# Changing a minibinder against a DNA methyltransferase

The target was methylated-DNA--[protein]-cysteine S-methyltransferase from Aurantimonadaceae.

Target sequence: MVETFFLERQRTPIGQLVLLTDADDRLRVADWVDYEVRMHRRLFLQYGSVAIDARAGRSAAYCAFEAYFAGEVGALSSLPVRMNGTPFQCSVWNELLRIPVGTTITYGELARRIGRPTAFRAVGSANGLNTINIVVPCHRVVGANASLTGYGSGLSRKQWLLDHESGRPTMFG

Starting minibinder, 78 residues: MITKDDLKALLGRVDAQIAEVKARGNSGQVQADLLALHQIKFGIELAIDEAKDEYVEAAYRELRAEFDAFMAEYRRRQ

Folding the sequences together gives this model.
């Protein structure tokens, strides 16, 4: 049975988002238009073939992103999402969801929290494979000394998101 | 005793292999090999920067094993 996802595109201060939601209005993908090729590859790897239809009306995710970029930085925290990955990938992504808005942790701390304190490659890879940008907050994981390394959607976007979530002045991007 | 200097040496070996793979062209297999090597490289860099002293040896052994597995498969295809 081929699952159906519903497509929306949303302008933001740091680029255009592509959103895919399912029939239960759960967010399945949030990725940037300039990475659309990788988005389709990841979608296929996670779900196989899916039908993609236009959406009537706006999803809960679209509205929550609108509020988030308007300054309600907590607006994304209760969005229903669905992720599909290996048990290890899901453990990483679920731990990401526990990072409060306006805070960061290091890759080493993430590895420790999931009980794999030496699995640096695997943690870095799983963090970078997140397909639900911002809502699953891979941008809140930073390198030592607050280094921005490892954000798969561009370091300027990562800095912008962190500044936005912390109330610091943002650079238009 | 394994130290962060061993991680730095491993990083150098991974960088050398990235350069060799780049020299083979732009095929889909070359791109897949580069992706795998860059993921290993990133893990080594994180371990250099963030591994607590008590975890350095285990992190090195995991990263070394991953690179060795890549090299075994890569060499088998040559």
């Amino acid at each position: 049975m081929v699952e159906t996802f519903f497509l929306e595109r949303q302008r933001t201060p740091i680029g255009q988002l592509v959103l895919l939601t399912d029939a239960d209005d759960r967010l399945r993908v949030a990725d940037w238009v300039d990475y659309e090729v990788r988005m389709h590859r990841r979608l296929f790897l996670q779900y196989g073939s899916v039908a993609i239809d236009a959406r009537a009306g706006r999803s809960a995710a679209y509205c929550a992103f609108e509020a988030y970029f308007a300054g309600e930085v907590g607006a994304l925290s209760s969005l229903p999402v669905r992720m599909n990955g290996t048990p290890f990938q899901c453990s990483v992504w679920n731990e990401l969801l526990r990072i409060p808005v306006g805070t960061t942790i290091t890759y080493g701390e993430l590895a420790r929290r999931i009980g794999r304190p030496t699995a640096f490659r695997a943690v870095g890879s799983a963090n970078g494979l997140n397909t639900i940008n911002i809502v699953v907050p891979c941008h809140r994981v930073v390198g030592a000394n607050a280094s921005l390394t490892g954000y798969g959607s561009g370091l300027s976007r990562k800095q912008w998101l962190l500044d936005h979530e912390s109330g610091r002045p943002t650079m238009f991007g | 005793m394994i130290t962060k200097d061993d991680l730095k040496a491993l990083l150098g070996r991974v960088d050398a292999q990235i350069a060799e793979v780049k020299a083979r062209g732009n095929s889909g297999q070359v791109q897949a090999d580069l992706l795998a090597l860059h993921q290993i490289k990133f893990g080594i860099e994180l371990a250099i920067d963030e591994a607590k002293d008590e975890y350095v040896e285990a992190a090195y052994r995991e990263l070394r094993a991953e690179f060795d597995a890549f090299m075994a498969e890569y060499r088998r295809r040559q």

Every structure and binding effect described here was computed, not measured.

## Binder helices 2 and 3

The first mutant carried L46->D in binder helix 2. The starting design had no reliable placement on the target, so L46 had no assignable partners. The change weakened the predicted interaction. The mutant could not be placed either, leaving no contacts to explain the loss, although aspartate is generally a poor helix former.

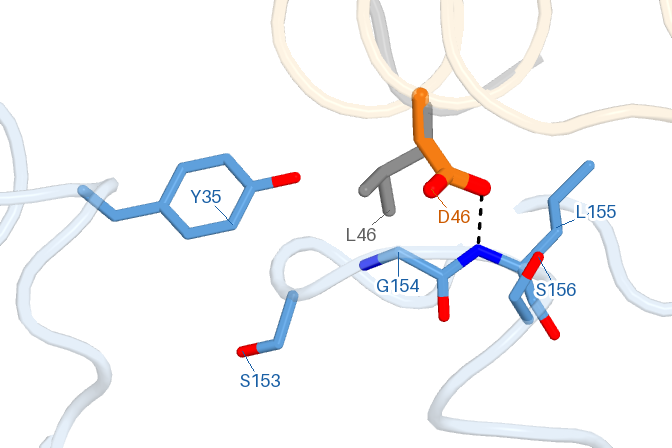
Binder change L46->D near target Y35, S153 and L155, with the old binder laid onto the new pose, the old side chain gray, the new one orange and target residues blue. These views use one predicted model apiece and draw its polar contacts as dashes; the discussion ignores those that don't recur across predictions.

E50->I replaced a helix 2 acid, likewise without known partners, with a branched hydrophobe. Given this change, the binder was expected to bind worse than the parent sequence. Its position stayed uncertain, and E50 was kept.

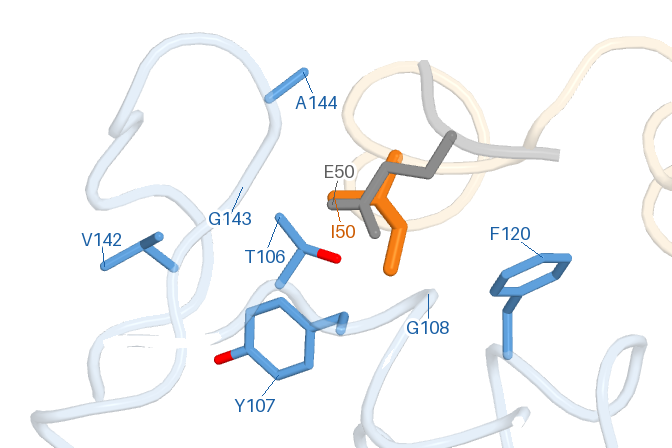
Binder change E50->I, with target T106, Y107, G108, F120 and A144.

L63->K put a charge on helix 3, where the leucine had no defined target contact. Against the parent sequence, predicted binding was weaker. No dependable complex emerged, so the cause remained open.

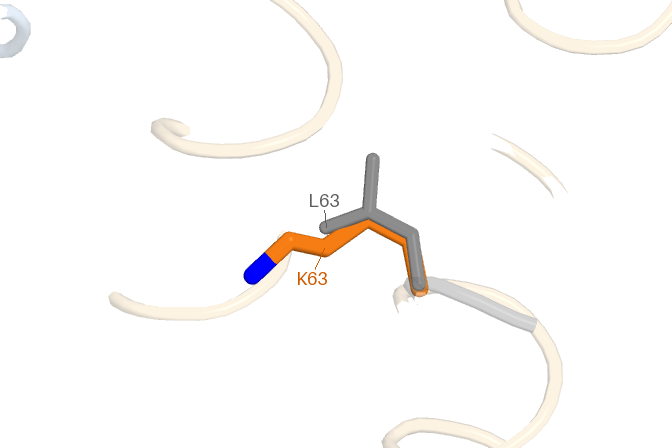
Binder change L63->K, with the old binder laid onto the new pose and no target residue near enough to draw.

F42->L exchanged a helix 2 ring, its partners also undefined, for a smaller aliphatic group. Grafting it onto the parent sequence loosened the modelled grip. Again there was no trustworthy interface to interpret.

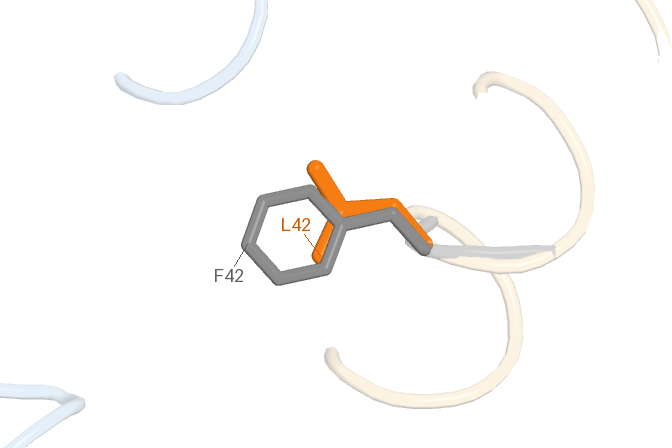
Binder change F42->L, with the old binder laid onto the new pose and no target residue within drawing range.

E50->M revisited the unplaced glutamate with a flexible hydrophobe. In predicted binding, this mutant was inferior to the parent sequence. It found no definite site, but the two losses at position 50 suggested that the polar group mattered.

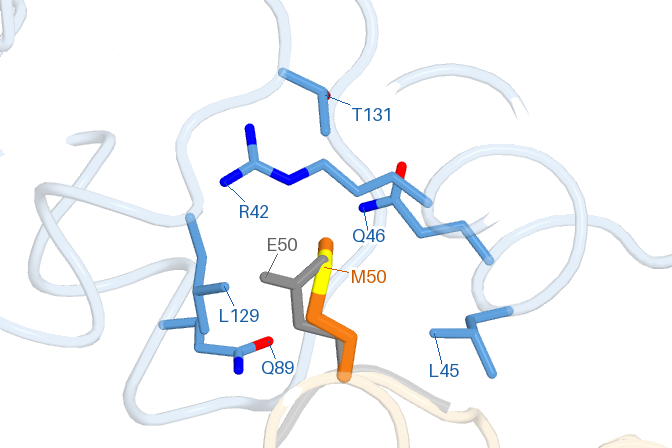
Binder change E50->M near target R42, L45, Q46 and L129, with the old binder laid onto the new pose.

Q39->E, still on the starting design, turned a helix 2 amide with no assigned contacts into an acid. With it applied, predicted binding was greatly enhanced, and this mutant became the parent sequence. The binder now took up a definite position, with E39 lying against target R121, forming a salt bridge to it and hydrogen bonding to target S125. In this background, the charge pair probably supplied the anchor that settled the helix onto one site.

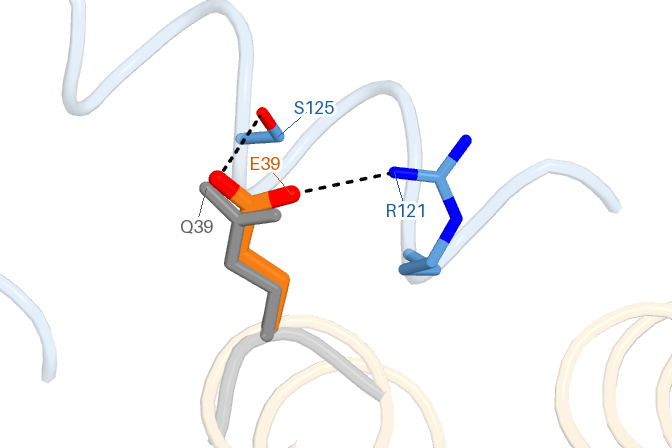
Binder change Q39->E, with target R121 and S125.

## The surface around target Y107, T118 and R121

E39->K reversed the charge of the residue that engaged target R121 and S125. It weakened the predicted interaction severely. The binder lost its defined placement, plausibly because lysine both removed the salt bridge and brought a positive charge toward the arginine.

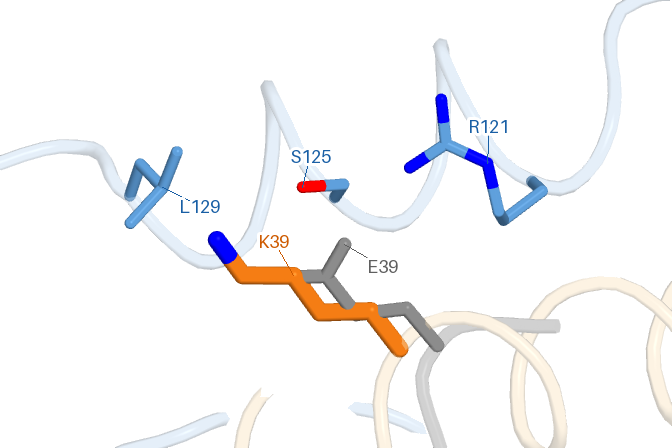
Binder change E39->K, with target R121, S125 and L129.

The next mutant combined E50->R, A51->D and L63->V. Binder E50 had hydrogen bonded to target T106 and the backbone of Y107, G108 and A144, while resting against Y107 and G108. Binder A51, in the loop after helix 2, had leaned on target F120, and binder L63 had grazed target R121. Given all three, the binder was expected to bind far worse. No reliable complex remained. Arginine seemed a poor fit for a site that suited a carboxylate, and aspartate a poor neighbour for a phenyl ring, but the effects could not be separated.

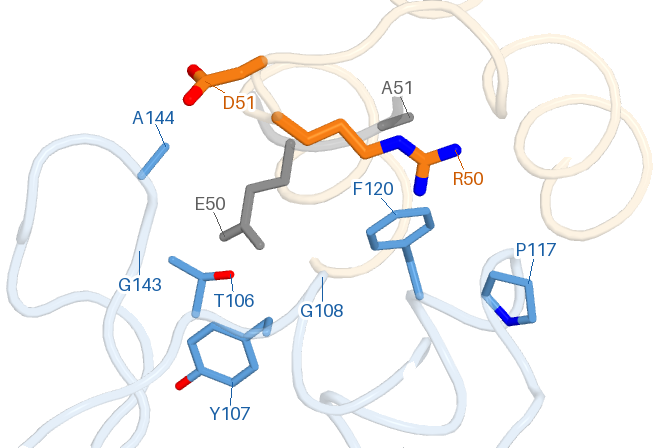
Binder changes E50->R and A51->D near target T106, Y107, G108, F120 and A144, with the mutant laid onto the earlier pose.

A58->F enlarged a helix 3 alanine that sat against target T118. Compared with the parent sequence, modelled binding was far weaker. The docking became uncertain, probably because a gap suited to a methyl group could not take a ring.

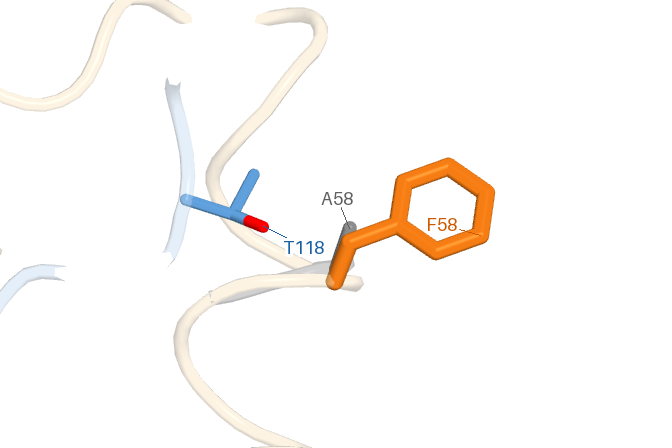
Binder change A58->F, with target T118.

L46->D was then tried in the E39 background, where the leucine lay against target Y107 and F120. Introducing it loosened the predicted grip drastically, and the binder no longer had a clear site. Aspartate presumably gave up the hydrophobic packing and would have been costly to strip of water beside those aromatic rings.

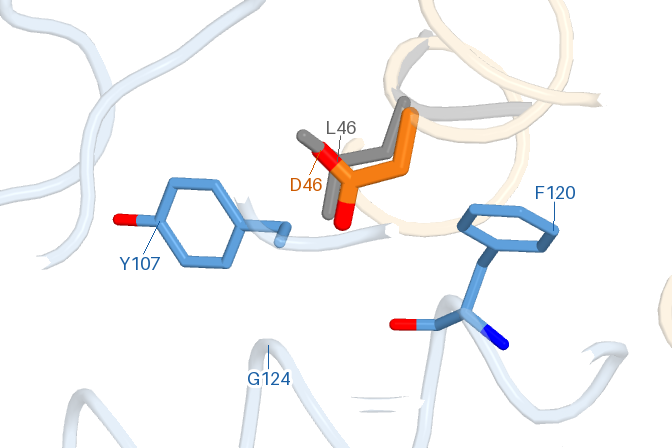
Binder change L46->D near target Y107, F120 and G124, with the mutant laid onto the earlier pose.

## The target's R116–A119 loop and the adjoining helix

Y55->D replaced a helix 3 tyrosine that touched target P117 and T118. In predicted binding, the mutant was superior, and it became the parent sequence, carrying E39 and D55. The aspartate kept the contact with T118 but not P117, and binder E62 now reached T118 too. Removing the ring may have let helix 3 sit more comfortably against the loop, and an acid may have suited this arginine-bearing region.

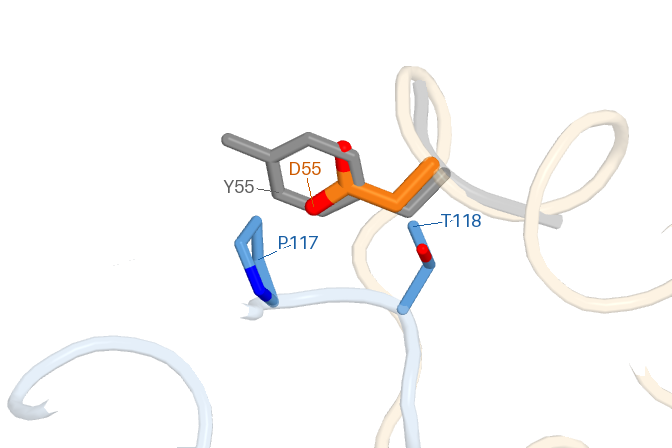
Binder change Y55->D, with target P117 and T118.

G43->K added a long, charged side chain to helix 2, where glycine had only brushed target F120 and R121. With it applied, computed binding was sharply reduced, and no clear placement survived. The glycine's light contact probably marked a close approach with little spare room, and the nearby arginine may also have repelled lysine.

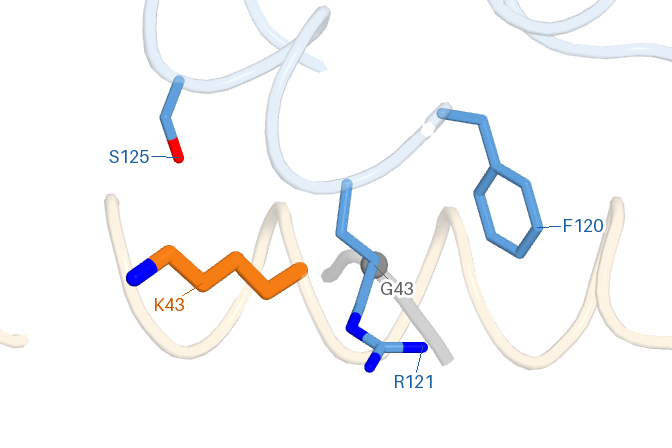
Binder change G43->K, with target F120, R121 and S125.

A47->T altered the alanine one turn along, which rested on target F120. This change greatly weakened the predicted interaction. The binder still docked, but T47 only skimmed target F120 and R121. Binder E39 lost its salt bridge to R121, and binder E50 lost its hydrogen bonds to target T106 and the Y107 backbone. New contacts did not compensate: binder E45 met target T149, E50 met target F120, and binder E62 paired with target R121. The branched threonine apparently shifted the whole interface.

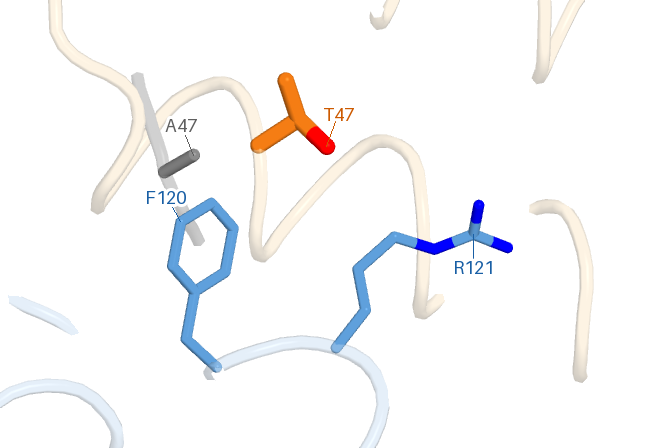
Binder change A47->T, with target F120 and R121.

K8->R, A36->Y and E39->Q came together. Neither K8 in helix 1 nor A36 in helix 2 had a persistent target contact, while E39 formed its salt bridge with target R121. Given these changes, the binder was expected to bind better, and all three passed into the parent sequence. Binder R8 still made no lasting contact, but Y36 lay against target R121, and Q39 both touched and hydrogen bonded to that arginine. Binder E62 traded its packing against target T118 for packing against A119 and a salt bridge with R116.

Position 39 was thus back to its starting glutamine, so an acid there was not essential. Perhaps the tyrosine and the helix 3 contacts now held the binder well enough for a neutral hydrogen bond to serve, but no mutant isolated any of the three changes in this background.

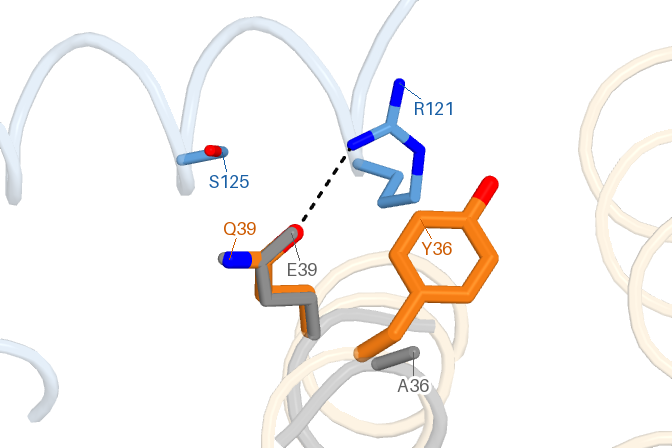
Binder changes E39->Q and A36->Y, with target R121 and S125.

## The binder's contact face and its rim

Q39->Y, G43->L and L63->Y enlarged three binder residues near target R121. Q39 had hydrogen bonded to it, G43 had lightly touched it and target F120, and L63 had just reached it. Against the parent sequence, predicted binding was far weaker. The complex became ill defined. Crowding was a likely cause, though it could not be pinned on one change.

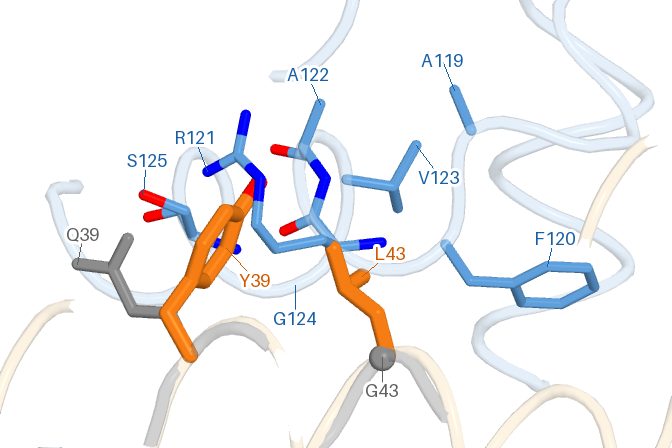
Binder changes Q39->Y and G43->L beside target A119 through S125, with the mutant laid onto the earlier pose.

Another mutant combined F42->T, D55->Q and E62->F. Binder F42 had nestled against target Y107, G124, T149 and G150, and binder D55 against target T118. Binder E62 had paired with target R116, hydrogen bonded to T118 and touched A119. Grafting the set onto the parent sequence greatly loosened the modelled grip, leaving no credible placement. Threonine probably could not fill the ring's space, and phenylalanine could not make the glutamate's polar bonds, but each change's share was unknown.

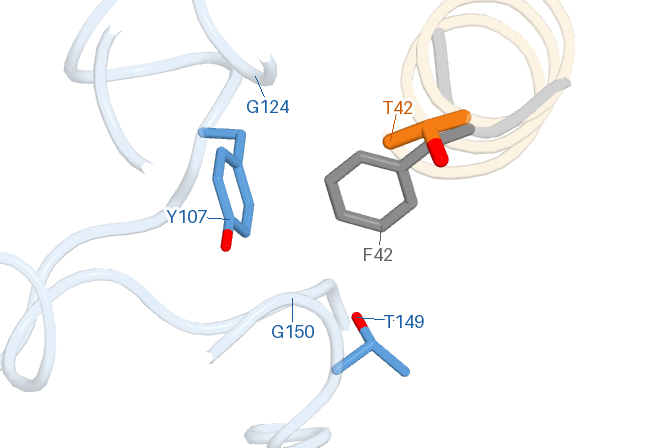
Binder change F42->T near target Y107, G124, T149 and G150, with the mutant laid onto the earlier pose.

L35->K replaced a helix 2 leucine that had no consistent target partner. In predicted binding, the mutant was about on par with the parent sequence, which was retained. Lysine found no regular partner either, suggesting that this position lay outside the working interface.

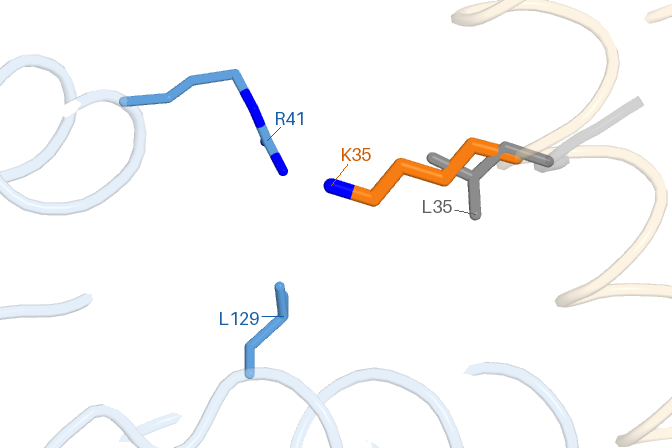
Binder change L35->K, with target R41 and L129.

## What the target wanted from a binder

The best design differed from the start by K8->R, A36->Y and Y55->D. It was predicted to bind far better, with a confidently modelled interface.

Final sequence: MITKDDLRALLGRVDAQIAEVKARGNSGQVQADLLYLHQIKFGIELAIDEAKDEDVEAAYRELRAEFDAFMAEYRRRQ

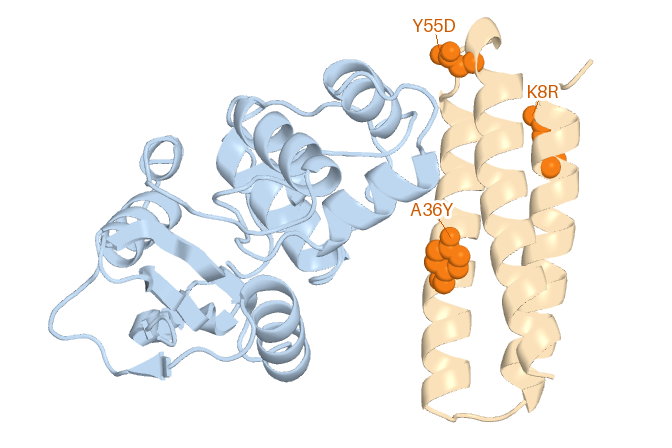
The final complex, with the target pale blue, the binder pale orange and the side chains that differ from the start as orange spheres.

The predictions favored a hydrophobic centre on helix 2, with an aromatic F42 against target Y107, G124, T149 and G150, and L46 against target Y107 and F120. They favored small binder residues where the chains came close: G43, A47 and A58. Binder A51 and A59 also lay against target F120, although neither was tested alone.

Around that centre, the favored designs placed polar side chains. Binder E50 hydrogen bonded to target T106 and nearby backbone, while D55 and E62 met the target's R116–A119 loop. Target R121 was surrounded by binder Y36, Q39, I40 and a salt-bridging E66, with I40 and E66 never varied. Position 39 was served by glutamate or glutamine, depending on the background.

The predictions disfavored lysine facing target R121, added bulk at binder positions 43, 47 and 58, an acid at 46, and replacement of F42 or E50.